The target was barrier-to-autointegration factor from Schizophora.

Target sequence: MSETTQIKKYRKFAVPVTDLPGIGNVLGRRLNEAGFYEATDVFAQYLQLRKDAKLFKEWMKHTCNASSKQATDCCNYLDYWCKECL

Starting nanobody, numbered sequentially along the chain: EVKLVESGGGLVQPGGSLRLSCAASGSDFRLILMGWYRQTPGKQRDLVADIASDGNTGYGDSVKGRFTISRDNTKNTVYLQMNSLKPEDTAVYYCYGVDSSLGKYWGQGTQVTVSS

Co-folded model of the target and the binder:
Amino acid sequence: MSETTQIKKYRKFAVPVTDLPGIGNVLGRRLNEAGFYEATDVFAQYLQLRKDAKLFKEWMKHTCNASSKQATDCCNYLDYWCKECL
Amino acid sequence: EVKLVESGGGLVQPGGSLRLSCAASGSDFRLILMGWYRQTPGKQRDLVADIASDGNTGYGDSVKGRFTISRDNTKNTVYLQMNSLKPEDTAVYYCYGVDSSLGKYWGQGTQVTVSS
Repeated sequence: MSETTQIKKYRKFAVPVTDLPGIGNVLGRRLNEAGFYEATDVFAQYLQLRKDAKLFKEWMKHTCNASSKQATDCCNYLDYWCKECL
Repeated sequence: EVKLVESGGGLVQPGGSLRLSCAASGSDFRLILMGWYRQTPGKQRDLVADIASDGNTGYGDSVKGRFTISRDNTKNTVYLQMNSLKPEDTAVYYCYGVDSSLGKYWGQGTQVTVSS
């Protein structure tokens, strides 16, 4: 994938965290309070945890009190997005 | 590790200008996107401007036509020229960068205050 194409795809995810599957207004507010404002911030956290689904879901549960379903939905989408951009 | 260091913030009168700089340092990295967000107390960080390594730029609606972003890829440095400053531009301005592995990095922030 070209760098130009990668940047275009990345910029599409410079959207509020509430656009992520599994993240509604309540979880979104909690993520904002923890310093995660855009989907790209949550994506960067997923990458920092080395794309480890178990570690990422635990991070969501501790950080914004996500349910297992909410964490799984978000994690699955971030994995898909990772494959689209990387 | 990537470190982003901002400079150029300060106090300026309405209608004035400031130029912010942000230098990236660290071994064996390249930032595919660099830019600026700003934050006022009690609000989320808002995109001000970003610039890709190929020179493509993006601007927030409230700064279009007044702010110009540029970068020097040889120095891994991004600049924000802020003209026609208004009191609502008062904020902490944060440099940010994105590497080729899509990691995101933030600077410490620099205060810009637009006040008579």

Everything said here about structures and binding came from computational predictions rather than measurements.

## Design 1: L102F

We began with L102F in the binder's CDR3, where Leu102 nestled against the target's Gln6, Tyr10, Phe43, Cys85 and Leu86. Computed binding went down sharply, and no reliable pose emerged. This largely hydrophobic pocket may have been too tight for an aromatic ring.

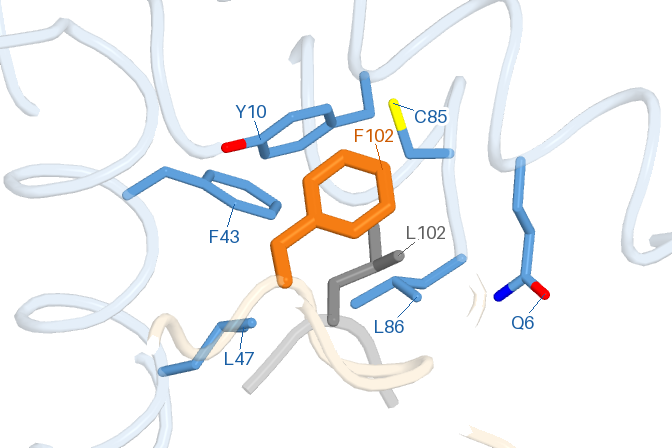
L102F beside the target's Tyr10, Phe43 and Leu86, with the old side chain gray, the new one orange and target residues blue. In every panel, a dashed line is a polar contact in that particular model; the text counts only contacts that most of the models share.

## Design 2: L33A/I51Q/K104H

Next came L33A/I51Q/K104H. Leu33 in CDR1 rested on the target's Tyr10, and Ile51 in CDR2 grazed its Arg11. Lys104 in CDR3 formed salt bridges with the target's Glu38 and Asp41 and a hydrogen bond with Thr40. The combination was predicted to be strongly deleterious, leaving the binder's placement uncertain. Lost packing or lost charge could explain this, but no substitution could be singled out.

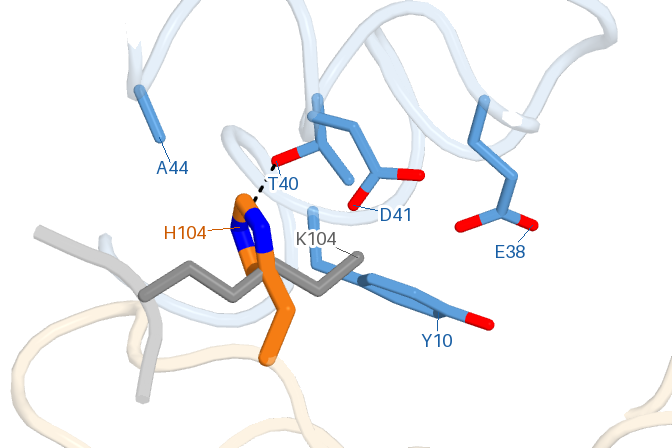
K104H near the target's Glu38, Thr40 and Asp41.

## Design 3: A52N

A52N replaced a CDR2 methyl group that lay against the target's Ile7. Computed binding fell steeply, with no trustworthy complex. Asparagine was probably too large and polar for this close hydrophobic contact.

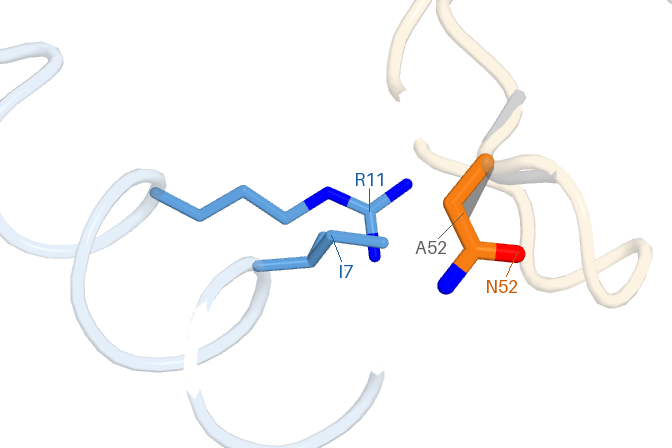
A52N, overlaid on the earlier pose, by the target's Ile7 and Arg11.

## Design 4: L102I

L102I exchanged the leucine beside the target's Tyr10 and Phe43 for its isomer. The prediction was strongly deleterious, and the pose was unresolved. Isoleucine is similarly hydrophobic but branches nearer the backbone, so shape seemed to matter here.

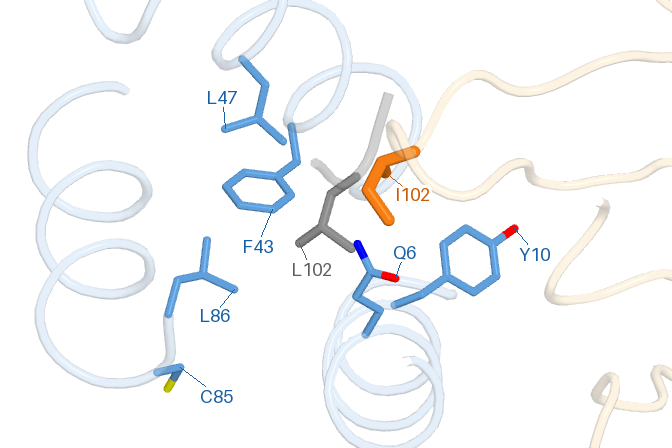
L102I among the target's Tyr10, Phe43 and Leu86.

## Design 5: D50G

D50G removed the CDR2 carboxylate that formed a salt bridge with the target's Arg11. Computed binding dropped a long way, and no dependable pose remained. The arginine had presumably lost an important charge partner.

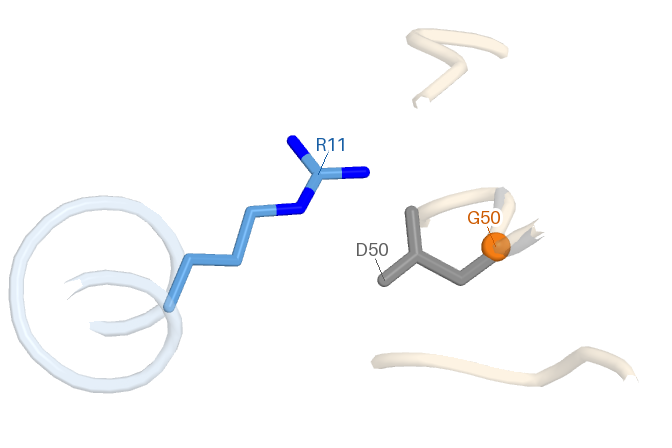
D50G, overlaid on the earlier pose, facing the target's Arg11.

## Design 6: K104L

K104L put a hydrocarbon where the binder's lysine met the target's Glu38, Thr40 and Asp41. This was predicted to be highly deleterious, with no convincing docking. Leucine offers neither charge nor a side-chain hydrogen bond, which likely made it unsuitable for this acidic patch.

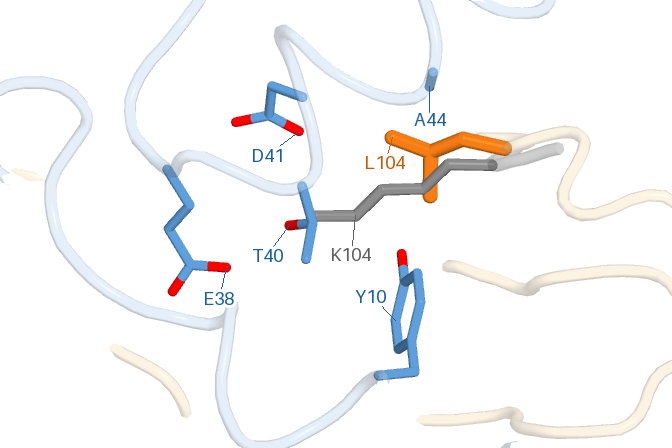
K104L, overlaid on the earlier pose, near the target's Glu38, Thr40 and Asp41.

## Design 7: S53I

S53I replaced a CDR2 hydroxyl that hydrogen-bonded to the target's Glu3. It was predicted to be roughly neutral, so the starting design remained the incumbent. Ile53 only brushed the target's Glu3 and Ile7, suggesting that the hydrogen bond was dispensable.

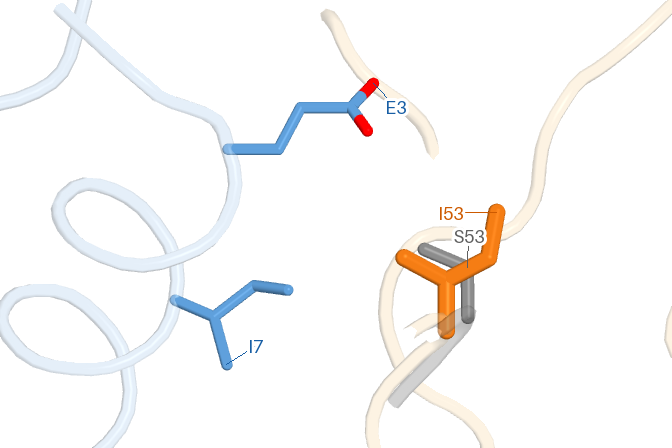
S53I beside the target's Glu3 and Ile7.

## Design 8: D28N/R30Y/G58Q

We then saw D28N/R30Y/G58Q. In CDR1, Asp28 had no persistent target contact, while Arg30 formed a salt bridge with the target's Glu3. Gly58 in CDR2 hardly reached the target's Arg11. Computed binding went up, and this became the incumbent.

The binder's Tyr30 both hydrogen-bonded to Glu3 and lay against it, Gln58 leaned on Arg11, and Asn28 still had no steady partner. The binder's Trp106 also gained packing against the target's Asp41. Broader contact may have outweighed the lost salt bridge, though no substitution could take individual credit.

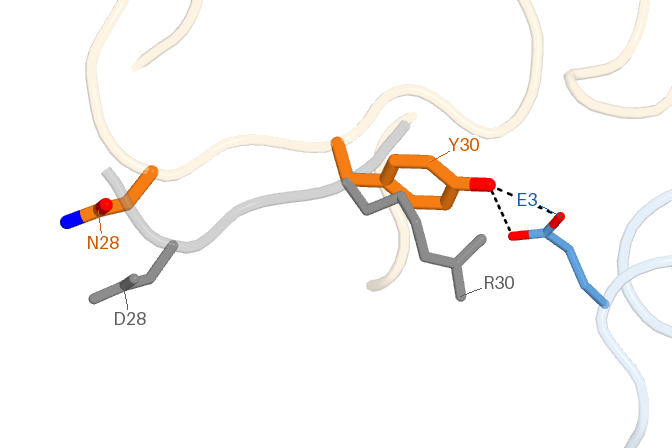
R30Y and D28N, shown with the target's Glu3.

## Design 9: L102F

L102F was applied to the new incumbent, whose leucine still sat against the target's Tyr10, Phe43 and Leu86. Computed binding went down heavily, without a credible pose. The changes elsewhere had apparently made the pocket no more accommodating.

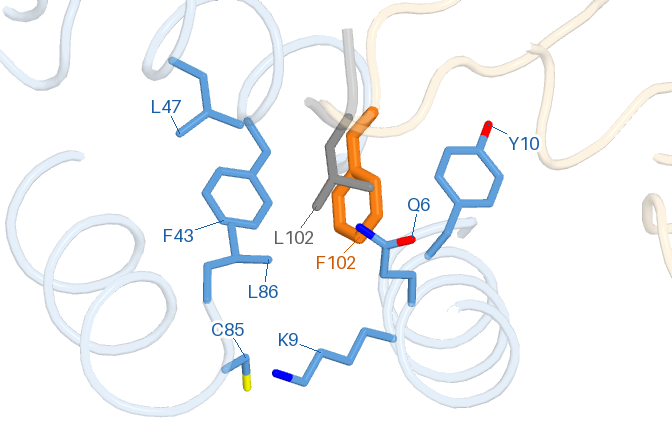
L102F among the target's Gln6, Tyr10, Phe43 and Leu86.

## Design 10: S100G

S100G altered a CDR3 serine that only skimmed the target's Gln6. It was predicted to be strongly deleterious, and the binding arrangement became uncertain. So faint a contact did not explain this, although glycine might have loosened the loop carrying the binder's Leu102.

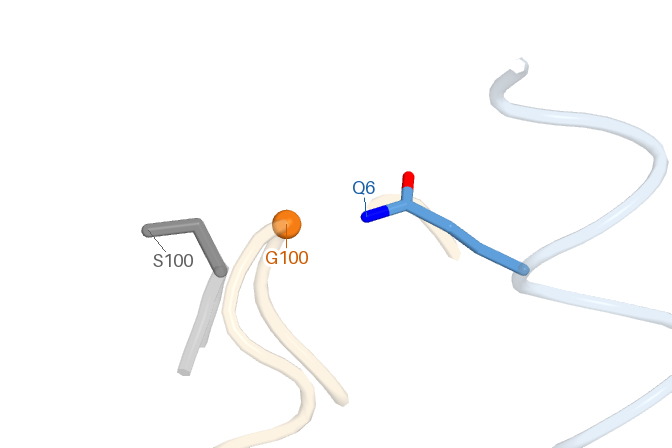
S100G near the target's Gln6.

## Design 11: L102S

L102S placed a small polar group where leucine contacted the target's Tyr10, Phe43 and Leu86. Computed binding plunged, and no pose could be trusted. Serine probably left the pocket underfilled. With the phenylalanine and isoleucine results, this suggested a need for leucine's particular size and shape.

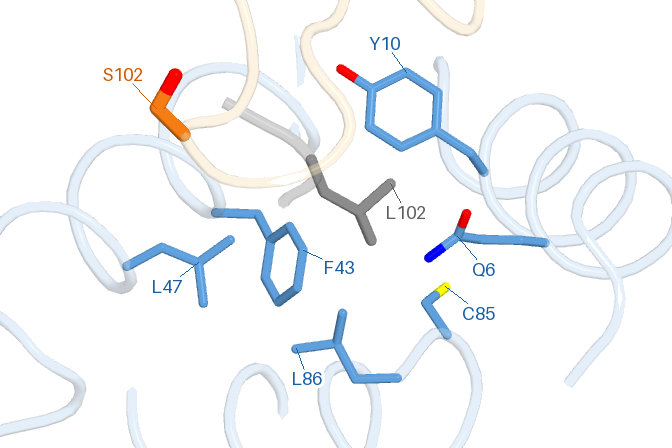
L102S, overlaid on the earlier pose, by the target's Tyr10, Phe43 and Leu86.

## Design 12: L33T/D50E/V98A

L33T/D50E/V98A changed Leu33 and CDR3's Val98, both resting on the target's Tyr10, along with Asp50, the partner of its Arg11. The set was predicted to be severely deleterious and gave no reliable complex. Smaller side chains may have uncovered Tyr10, or the longer acid may have misaligned the salt bridge; the effects could not be separated.

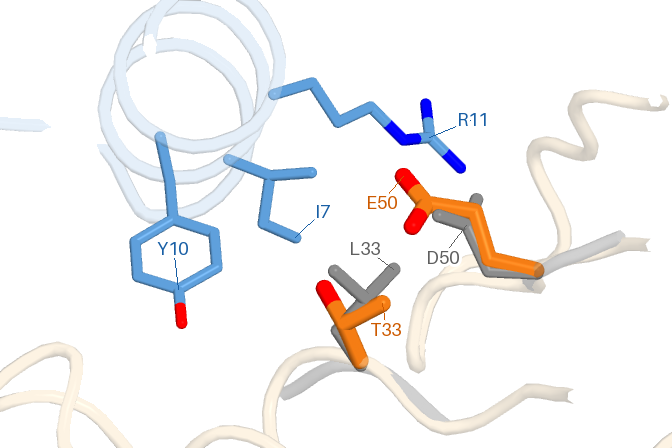
L33T and D50E, overlaid on the earlier pose, near the target's Ile7, Tyr10 and Arg11.

## Design 13: K104Y

K104Y replaced the lysine that paired with the target's Glu38 and Asp41, hydrogen-bonded to Thr40 and lay along the latter two. Computed binding went far down, leaving the pose in doubt. Tyrosine can donate a hydrogen bond but, like leucine and usually histidine, is uncharged, so positive charge appeared to be the missing ingredient.

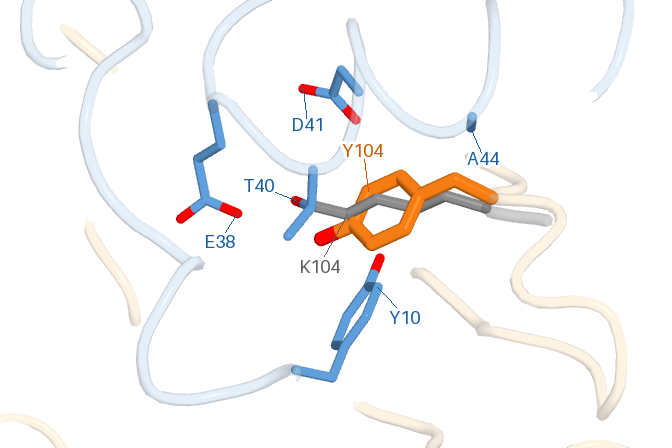
K104Y, overlaid on the earlier pose, by the target's Glu38, Thr40 and Asp41.

## Design 14: Y30N/Q58E/L102F

Y30N/Q58E/L102F altered the binder's contacts with the target's Glu3, Arg11 and Tyr10 pocket, respectively. The prediction was strongly deleterious, with no well-defined pose. L102F alone had done comparable damage, so little could be learned about its companions.

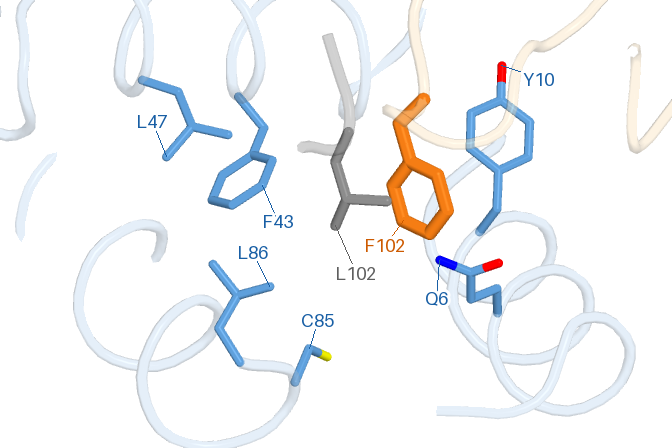
L102F beside the target's Tyr10, Phe43 and Leu86.

## Design 15: N56S

N56S shortened a CDR2 residue that hydrogen-bonded to the target's Arg11, in part through backbone. It was predicted to be beneficial and was carried forward as the incumbent.

Ser56 kept those bonds. The binder's Ile32 gained contact with the target's Gln6, while framework Gln39 hydrogen-bonded to the target's Tyr37 and framework Gln44 rested on it. The binder's Trp106 lost its contacts with the target's Asp41. The smaller side chain may have let the binder settle differently, since the local bonds alone did not explain the gain.

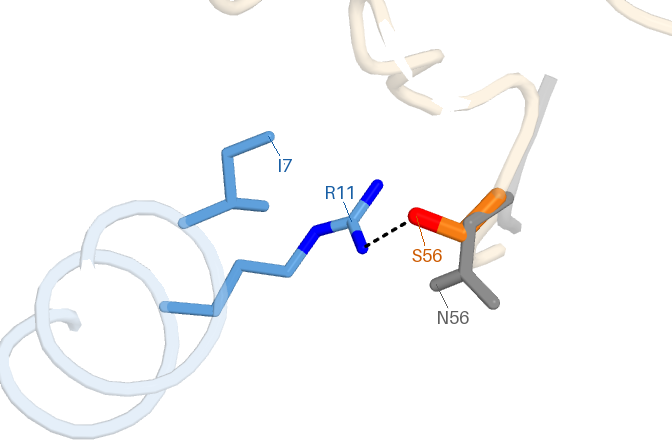
N56S beside the target's Ile7 and Arg11.

## Design 16: G103R

G103R added a long side chain at a CDR3 position that scarcely touched the target's Leu47. Computed binding went up, making this the incumbent. Arg103 lay against Leu47, and the binder's Leu33 gained contact with the target's Arg11. With no new salt bridge evident, the benefit plausibly came from arginine's hydrocarbon stem covering the leucine.

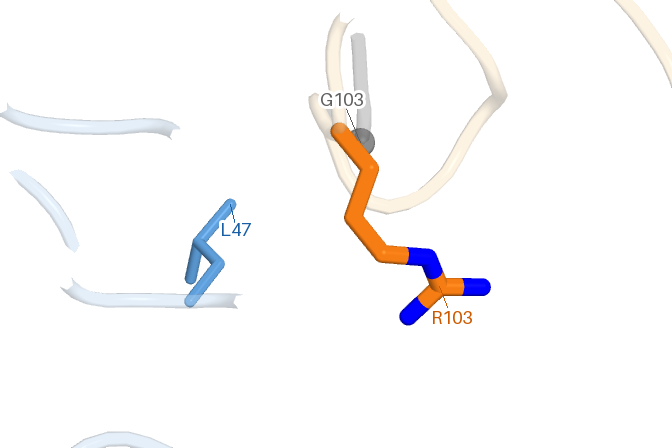
G103R next to the target's Leu47.

## Design 17: Y30M/I32S/L102F

In Y30M/I32S/L102F, the outgoing Tyr30 bonded to and lay against the target's Glu3, while Ile32 in CDR1 touched its Glu3, Gln6 and Ile7. Leu102 by now contacted the target's Gln6, Tyr10, Phe43, Trp81 and Leu86. Together, the substitutions were predicted to be strongly deleterious.

Met30 had no lasting contact, Ser32 hydrogen-bonded to Glu3 and kept Ile7 but lost Gln6, and Phe102 no longer reached Trp81. The binder's Lys104 regained a salt bridge to the target's Glu38, but Leu33 lost Arg11, and Gln39 and Gln44 lost the target's Tyr37. Poorer packing was a likely cause, consistent with the earlier L102F results, though the blame could not be divided.

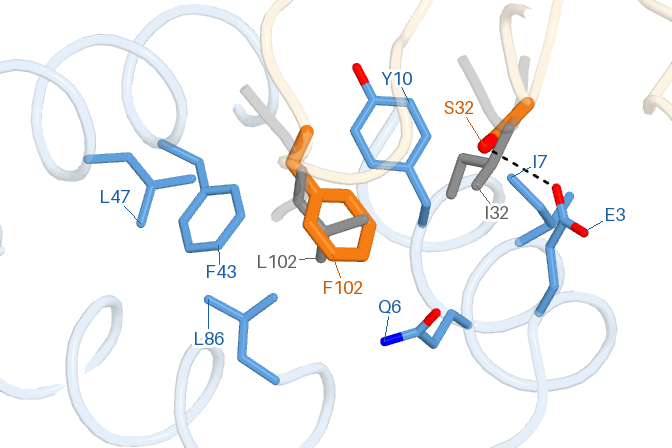
L102F and I32S with the target's Glu3, Gln6, Ile7, Tyr10 and Phe43.

## Design 18: S53T/D99L/S101D

S53T/D99L/S101D changed Ser53, hydrogen-bonded to the target's Glu3, and two CDR3 residues: Asp99, with no stable target contact, and Ser101, which grazed the target's Leu47 and Leu86. Computed binding went down. The substituted positions kept much the same contacts, although the binder's Leu33 lost the target's Arg11. The contacts offered no clear explanation; a charge beside two leucines or an altered loop shape might have contributed.

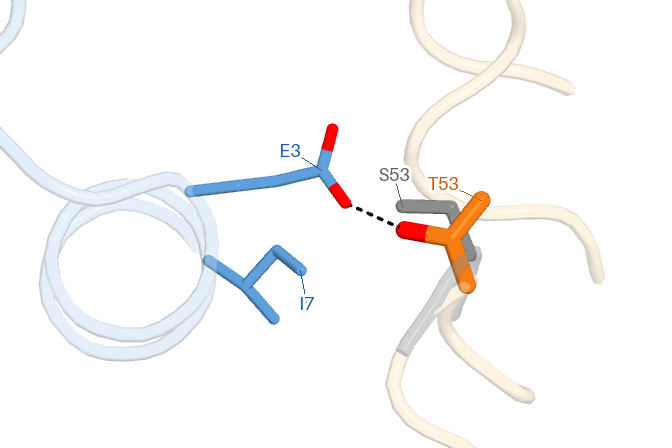
S53T beside the target's Glu3 and Ile7.

## What the predictions favored

The best overall was design 16, carrying D28N/R30Y/N56S/G58Q/G103R. Its computed binding was far above that of the starting nanobody, and its interface was predicted with confidence.

Final sequence: EVKLVESGGGLVQPGGSLRLSCAASGSNFYLILMGWYRQTPGKQRDLVADIASDGSTQYGDSVKGRFTISRDNTKNTVYLQMNSLKPEDTAVYYCYGVDSSLRKYWGQGTQVTVSS

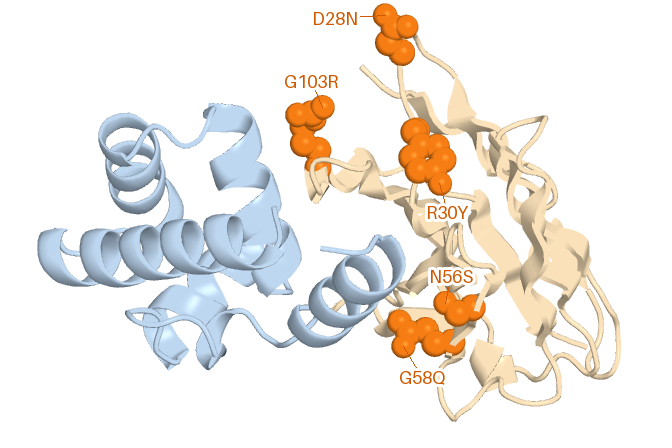
The final complex, with the target pale blue, the binder pale orange and side chains differing from the start as orange spheres.

The predictions favored leucine at binder position 102, in the pocket around the target's Tyr10, Phe43 and Leu86, and lysine at 104, against its Thr40 and Asp41. Around the target's Arg11, they favored aspartate at 50 and a small hydrogen-bonding serine at 56. Alanine at 52 suited the target's Ile7, and a long arginine at 103 covered its Leu47.

Support was less direct for the binder's Tyr30, Ile32, Leu33, Gln58 and Val98, which packed along the target's surface from Glu3 to Arg11 but were only changed in groups. Framework contacts with the target's Tyr37 and Glu38 went untested, while position 53 tolerated isoleucine.

The changes to avoid, by these predictions, were a larger, smaller or differently branched residue at 102, loss of charge at 50 or 104, a bulkier polar group at 52, and glycine at 100.